# Side-chain replacements in a minibinder against a single-stranded DNA-binding protein

The target was a single-stranded DNA-binding protein from Cyanobacteriota, possibly one domain of it.

Target sequence: MDLNHIQLVGRVGADPEVRYFESGATKCALTLAVDKRQRHSEKPDWFNLEMWSKTAEVAASYVRKGKLIGVSGSLEIQRWQNPEDGSERSKPIIRVNRLELLSPKQDDNDSSSTDSDNNSDLDDDCPI

Starting binder sequence: SRLLIRILREFVKEYQKAKSKRARARAIRKLERLLRENGMSPKQIRLAYKIIRELKKFPKKKIIVSEHDQ

Co-folded model of the target and the binder:
């Protein structure tokens, strides 16, 4: 067990971006605004979160912009080369392995107009 | 493969633009036919069905299909 361990609580900055890869992998990317301990700062700290597999699917289904979440994971430095000039670029990301939904209600539950969905074997937003 | 990715991207686009259940089912049948005709592996077929299931649950979700998980 190493000491690379990050825990954060914050609000999601945008709806999740979900990617499906040819390998079968699923990735979800989020941004997270974390308030500084010295309250009354106008500027939160922004973190880039990535999660994979089951965690990514949970995030894609339940996390939306503005939701309060808790995450546990590790800090990684992503590196790539700028295709225009070949220089190496990097950014820190949090590789999330545990996601906690901290908002009191699921907003997708509010769409009572879509709760007439008769969810048989098919999505009932489809006419067939 | 670049072929699979093109097929899946076109499927997502077609499915999300469809305005009827019949049109969505047609998009699914077209995808299934293309997977069979091009001899896609069981892993590739499972990926396709994962995307189908997600779109059935959340028809307007932004979904991106990529070759490499870099």
């Amino acid at each position: 067990m190493d000491l690379n361990h990050i825990q954060l609580v914050g609000r999601v900055g945008a709806d999740p971006e979900v990617r499906y890869f040819e390998s079968g992998a699923t990735k979800c990317a989020l941004t997270l605004a974390v308030d500084k301990r010295q309250r009354h700062s106008e500027k939160p700290d922004w973190f880039n979160l990535e999660m994979w597999s089951k965690t990514a699917e949970v995030a894609a289904s339940y996390v939306r912009k503005g939701k309060l979440i808790g995450v546990s994971g590790s800090l990684e430095i992503q590196r790539w080369q700028n295709p225009e000039d070949g220089s190496e670029r990097s950014k820190p990301i949090i590789r999330v392995n545990r996601l906690e939904l901290l908002s009191p209600k699921q907003d997708d539950n509010d769409s009572s107009s879509t709760d007439s969905d008769n969810n048989s074997d098919l999505d009932d937003d489809c006419p067939i | 493969s670049r072929l699979l990715i093109r097929i899946l991207r076109e499927f997502v686009k077609e499915y999300q633009k469809a305005k009827s259940k019949r049109a969505r089912a047609r998009a699914i049948r077209k995808l299934e036919r293309l997977l069979r005709e091009n001899g896609m592996s069981p892993k590739q077929i499972r990926l396709a069905y994962k995307i189908i299931r997600e779109l059935k649950k959340f028809p307007k979700k932004k979904i991106i299909v990529s070759e490499h998980d870099q």

Every structure and binding outcome described here was computed, and none was measured.

## The binder's helices and strand

The first candidate combined A25R and E32F in helix 2 with Y49R in helix 3, and predicted binding was about unchanged. None of the original residues had steadily engaged the target. Phe32 now rested against Cys126 and Pro127 in the target's tail, while both arginines only grazed that tail and the binder shifted. The starting design remained the reference, the best so far and the basis for further replacements.

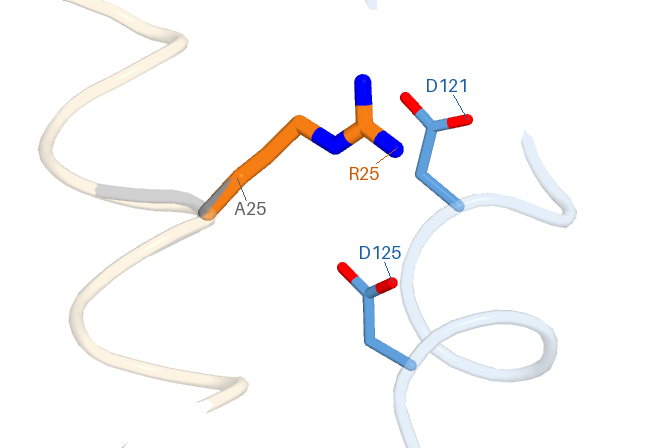
A25R is shown near target Asp121 and Asp125, with the old binder laid onto the new pose, the old side chain gray, the new one orange and target residues blue. Dashes in these pictures mark polar contacts in a single prediction; a bond that most other predictions lack is treated as absent in the text.

Together, S1K at the N-terminus, K21M in helix 2 and I63G in the strand were predicted to impair binding severely. The binder could no longer be placed reliably. Ile63 had lain against target Tyr20, and glycine, which lacks a side chain and favors strands poorly, was a plausible but unisolated cause.

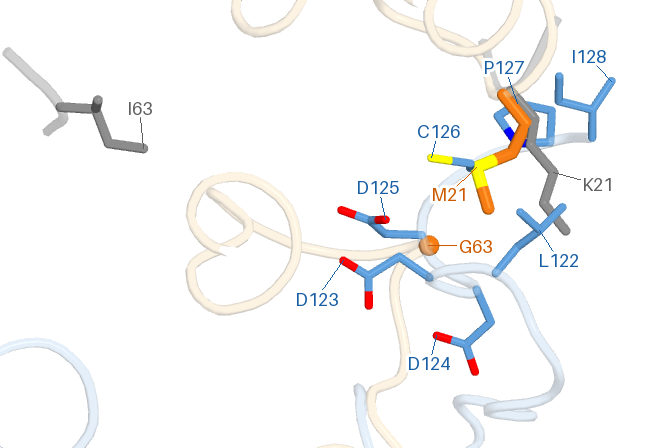
K21M and I63G are overlaid on the earlier pose, with target residues Leu122 to Ile128.

K21I alone ranked about level with the reference. Lys21 had merely brushed target Leu122 and Asp124, and isoleucine found no lasting partner. The pose moved and binder Lys43 lost its hydrogen bond to the backbone of target Ser23, at no evident net cost.

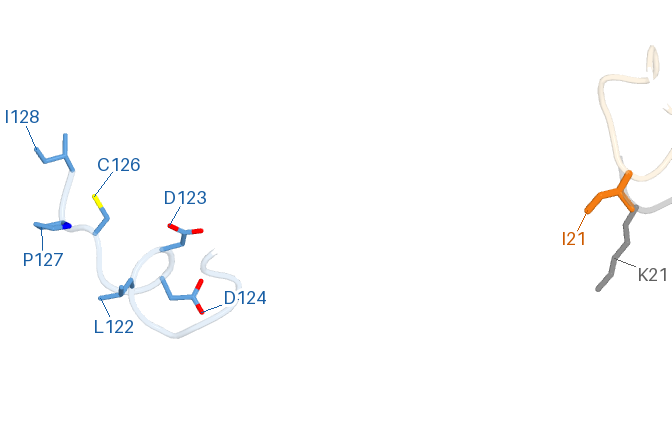
K21I is shown with target Leu122, Asp123 and Asp124.

A candidate carrying R24Y in helix 2, E54K in helix 3, P59K in the following loop and V65K in the strand ranked far worse. Its placement was uncertain. Glu54 had rested on target Tyr20 and Val65 had skimmed it, so positive charges may have suited that surface poorly, although the other two replacements could also have been responsible.

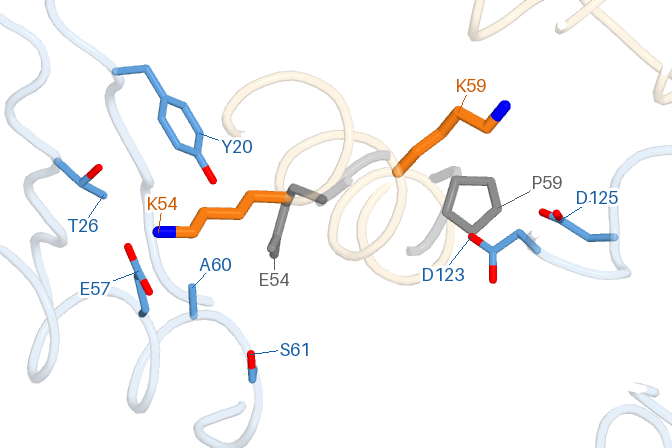
E54K and P59K are overlaid on the earlier pose, with target residues including Tyr20, Glu57 and Ala60.

## The loops flanking the strand

D69I, near the binder's C-terminus, was expected neither to help nor to hurt. Despite a shift in pose, isoleucine lay against target Phe21 and Trp52 as aspartate had, so a more hydrophobic partner for these rings brought no apparent advantage.

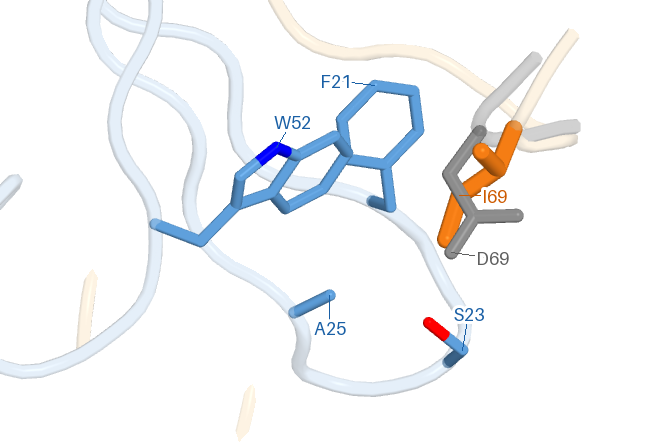
D69I is shown with target Phe21 and Trp52.

K62F, just before the strand, was predicted to weaken binding. Lysine had lightly touched target Val18, whereas phenylalanine pressed against target Glu17. The binder moved, and its Gln44 gained a hydrogen bond to target Glu22. An aromatic ring was probably a poorer neighbor than a positive charge for the acidic Glu17.

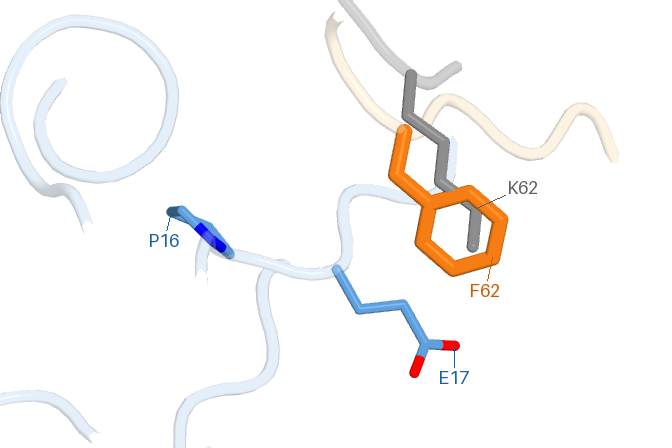
K62F is shown with target Pro16 and Glu17.

With L47I and K56F in helix 3 and P59Y in the loop, predicted binding was sharply reduced. No dependable pose emerged. Only Leu47 had made steady contacts, with target Tyr20 and Glu22. Altered branching there or loss of the proline's rigidity might have mattered, but the contacts did not settle the cause.

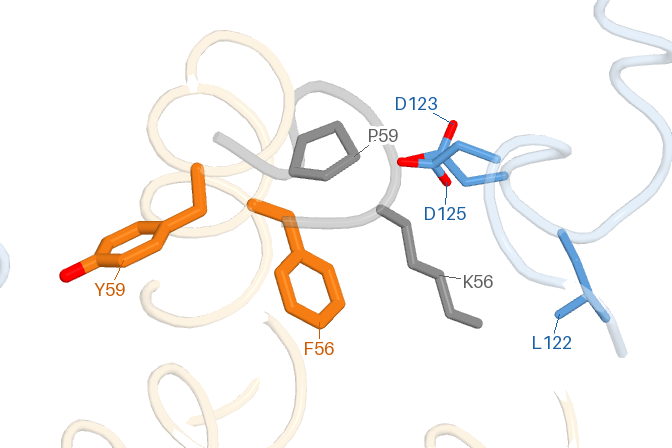
K56F and P59Y are overlaid on the earlier pose, with target Leu122, Asp123 and Asp125.

## The strand pairing and its surroundings

The combination of S1H, A25I and the strand replacements I64L and S66V ranked worse. In the reference, binder Ile64 formed backbone hydrogen bonds with target Val18 and Tyr20, and binder Ser66 did so with Tyr20 and Glu22, pairing the two strands. Valine could not reproduce serine's additional hydrogen bond to target Arg19, which may have contributed, but the new pose was too uncertain to tell.

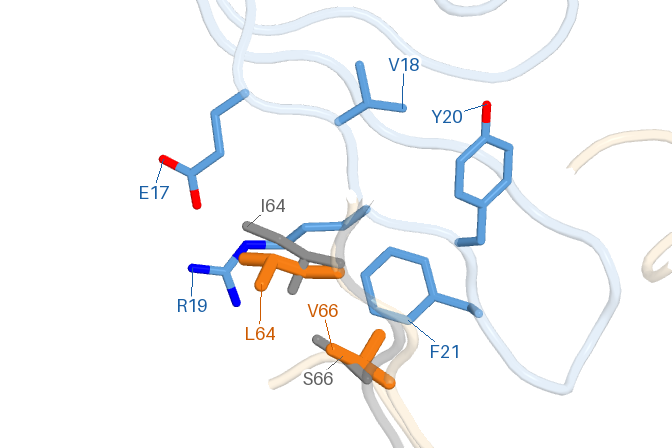
S66V and I64L are shown with target residues Glu17 to Phe21.

K43F and L47M in helix 3, made with S66G and the adjacent E67R, were expected to hurt binding. Again the placement was unreliable. Any relief of the repulsion between binder Glu67 and target Glu22 was apparently outweighed, perhaps by a more flexible strand or by removing the side chains that had bonded to target Ser23 and Arg19.

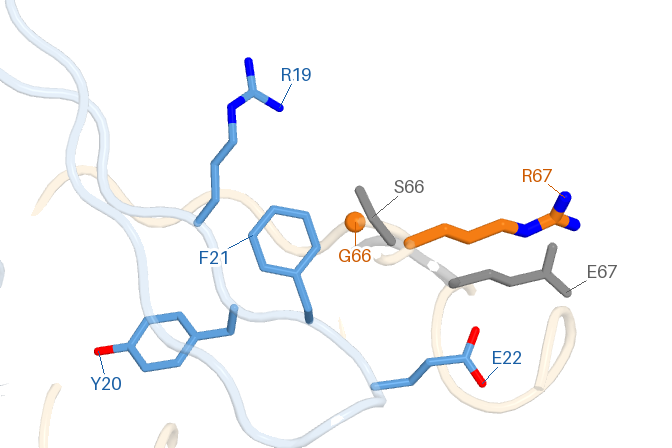
S66G and E67R are shown with target residues Arg19 to Glu22.

L55Y in helix 3 left predicted binding essentially unchanged. Neither side chain held a contact with the target. As the pose shifted, binder Lys62 gained a backbone hydrogen bond with target Val18, while binder Phe58 parted from target Ser61.

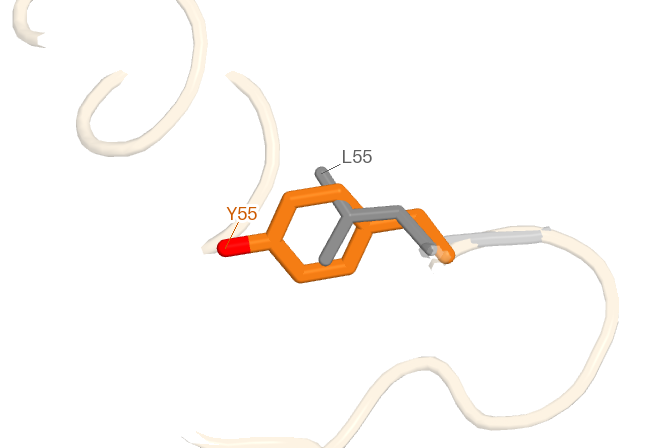
L55Y is shown with the old binder laid onto the new pose and no target residue close enough to draw.

The strand replacement V65I ranked about the same as the reference, which was still the starting design. The pose moved, but the larger side chain only skimmed target Tyr20, as valine had.

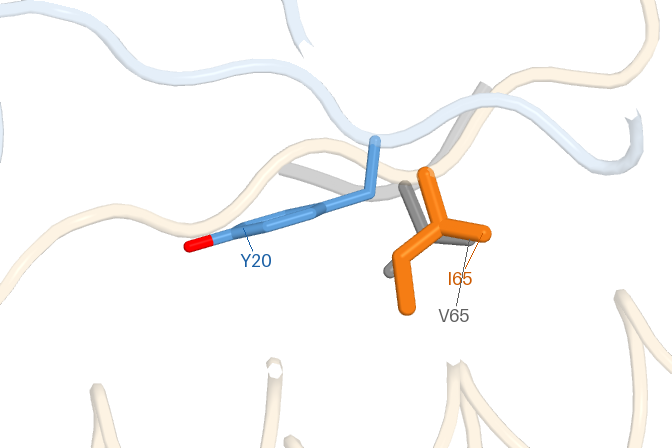
V65I is shown with target Tyr20.

## Helix 3 and the adjoining loop and strand

I5V in helix 1, A25R and E32F in helix 2, and E54L in helix 3 were together predicted to improve binding, and this candidate became the reference. Where Glu54 had rested on target Tyr20 alone, Leu54 reached Val18, Tyr20 and Ala60, a largely nonpolar patch that plausibly suited leucine better than a carboxylate. Phe32 lay against target Cys126 and Ile128, Val5 had a looser contact with target Glu22, and Arg25 had no stable partner.

In the shifted pose, binder Lys56 met target Asp121, while binder Lys43 lost its packing against target Ser23 and binder Lys50 left target Tyr20 and Thr26. Because A25R and E32F had earlier brought no gain alongside Y49R, E54L seemed the likeliest contributor, although it was never tested alone.

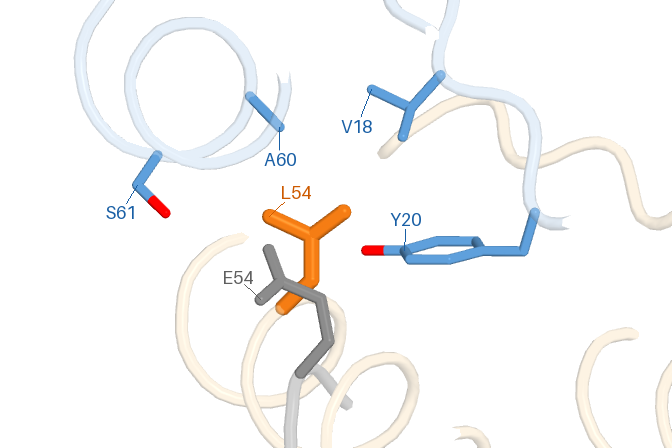
E54L is shown with target Val18, Tyr20, Ala60 and Ser61.

Adding Y49R in helix 3, F58H in the loop and S66E in the strand was predicted to strengthen binding, and all three were carried forward. Glu66 preserved the backbone pairing and the contact with target Phe21, and it turned the hydrogen bond to target Arg19 into a salt bridge. His58 stayed against target Ser61 and added a hydrogen bond to its backbone, which a phenylalanine ring cannot provide. Arg49 gave up tyrosine's contact with target Cys126, and binder Lys61 settled against target Val18. The new polar interactions offered a reasonable explanation, but their contributions could not be separated.

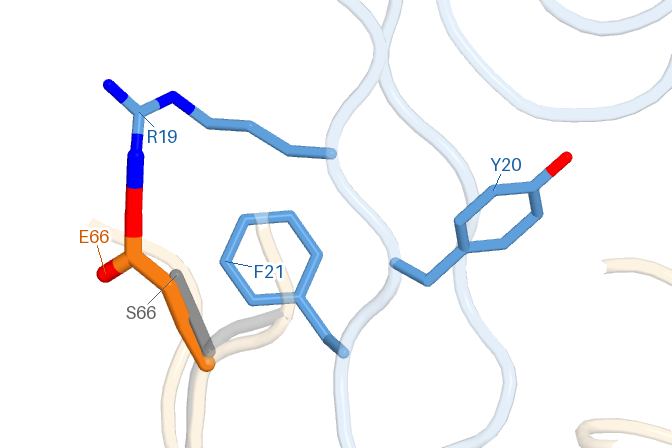
S66E is shown with target Arg19, Tyr20 and Phe21.

The single loop replacement K61T ranked better and gave the next reference. Lysine had contacted target Val18 and bonded to the backbone of target Ala60, whereas threonine formed a hydrogen bond with target Arg64. Binder His58 also came against Arg64, binder Lys57 bonded to the backbone of target Ser61, and binder Ile28 met target Asp125. A short, neutral side chain may have let the loop approach the positively charged Arg64 more easily.

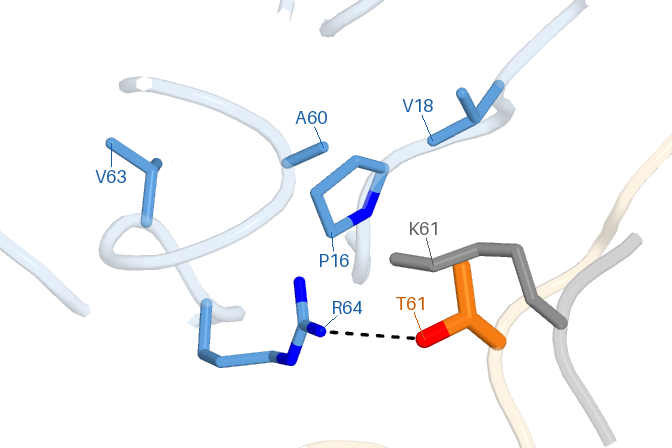
K61T is shown with target Val18, Ala60 and Arg64.

## The target's tail and the region around its Arg64

Predicted binding was about unchanged by S1T, R36A in helix 2, R49K in helix 3 and E67Q after the strand, so none was kept. In the reference, binder Arg36 and Arg49 both now engaged target Ile128. Ala36 scarcely reached it, and Lys49 turned to target Leu122. Binder Arg25, Phe32 and Leu47 also lost packing against target Asp125, Ile128 and Glu22, respectively, while Thr1 and Gln67 behaved like their predecessors. This tolerance suggested that the exact tail contacts mattered little.

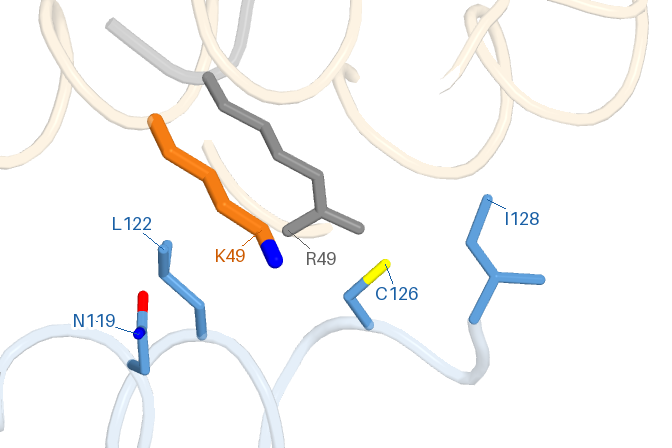
R49K is shown with target Leu122, Cys126 and Ile128.

I28V in helix 2, R49K and the loop replacement H58N were together predicted to impair binding and were not retained. Val28 lost isoleucine's contact with target Asp125, and Lys49 had no steady partner. Asn58 still touched target Arg64 but exchanged histidine's hydrogen bonds to Ser61 and Arg64 for one to the backbone of Ala60. Binder Lys57 and Thr61 lost their hydrogen bonds in this region too. New contacts, including a salt bridge from binder Arg25 to target Asp121, did not compensate. Since R49K had been tolerated in the preceding combination, the disturbed loop network was a likely, though unproven, cause.

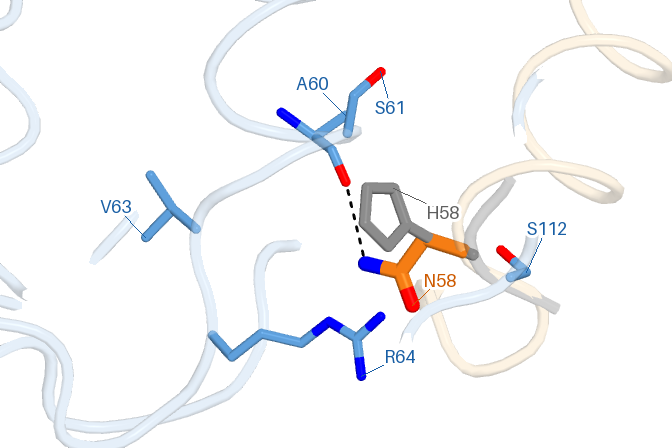
H58N is shown with target Ala60, Ser61 and Arg64, with the old binder laid onto the new pose.

## The complete interface

The best design was the reference obtained with K61T. It carried I5V, A25R, E32F, Y49R, E54L, F58H, K61T and S66E, ranked far better than the start and had a confidently predicted interface.

Final binder sequence: SRLLVRILREFVKEYQKAKSKRARRRAIRKLFRLLRENGMSPKQIRLARKIIRLLKKHPKTKIIVEEHDQ

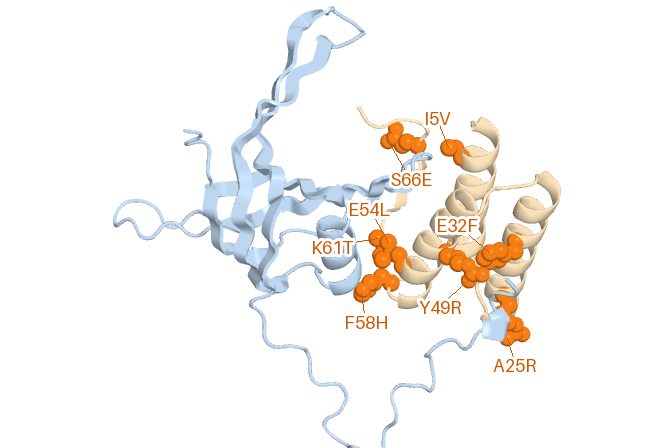
The whole final complex is shown with the target pale blue, the binder pale orange and side chains that differ from the start as orange spheres.

Overall, the predictions favored a binder strand paired with target Val18 to Glu22 through the backbones of binder residues 62, 64 and 66. The favored design matched charges along it, with Lys62 facing target Glu17 and Glu66 facing target Arg19. It surrounded target Tyr20 with the aliphatic binder residues Leu47, Ile51, Leu54 and Ile63, and it placed the hydrogen-bonding His58 and Thr61 by target Ser61 and Arg64. Of the retained replacements, only K61T was predicted to help in isolation, and contacts with the target's tail appeared more adaptable.

The predictions disfavored phenylalanine at binder position 62. Less certainly, because the replacements came in combinations, they also argued against glycine in the strand, valine at 66, lysine at 54, asparagine at 58 and replacement of Leu47 or Pro59.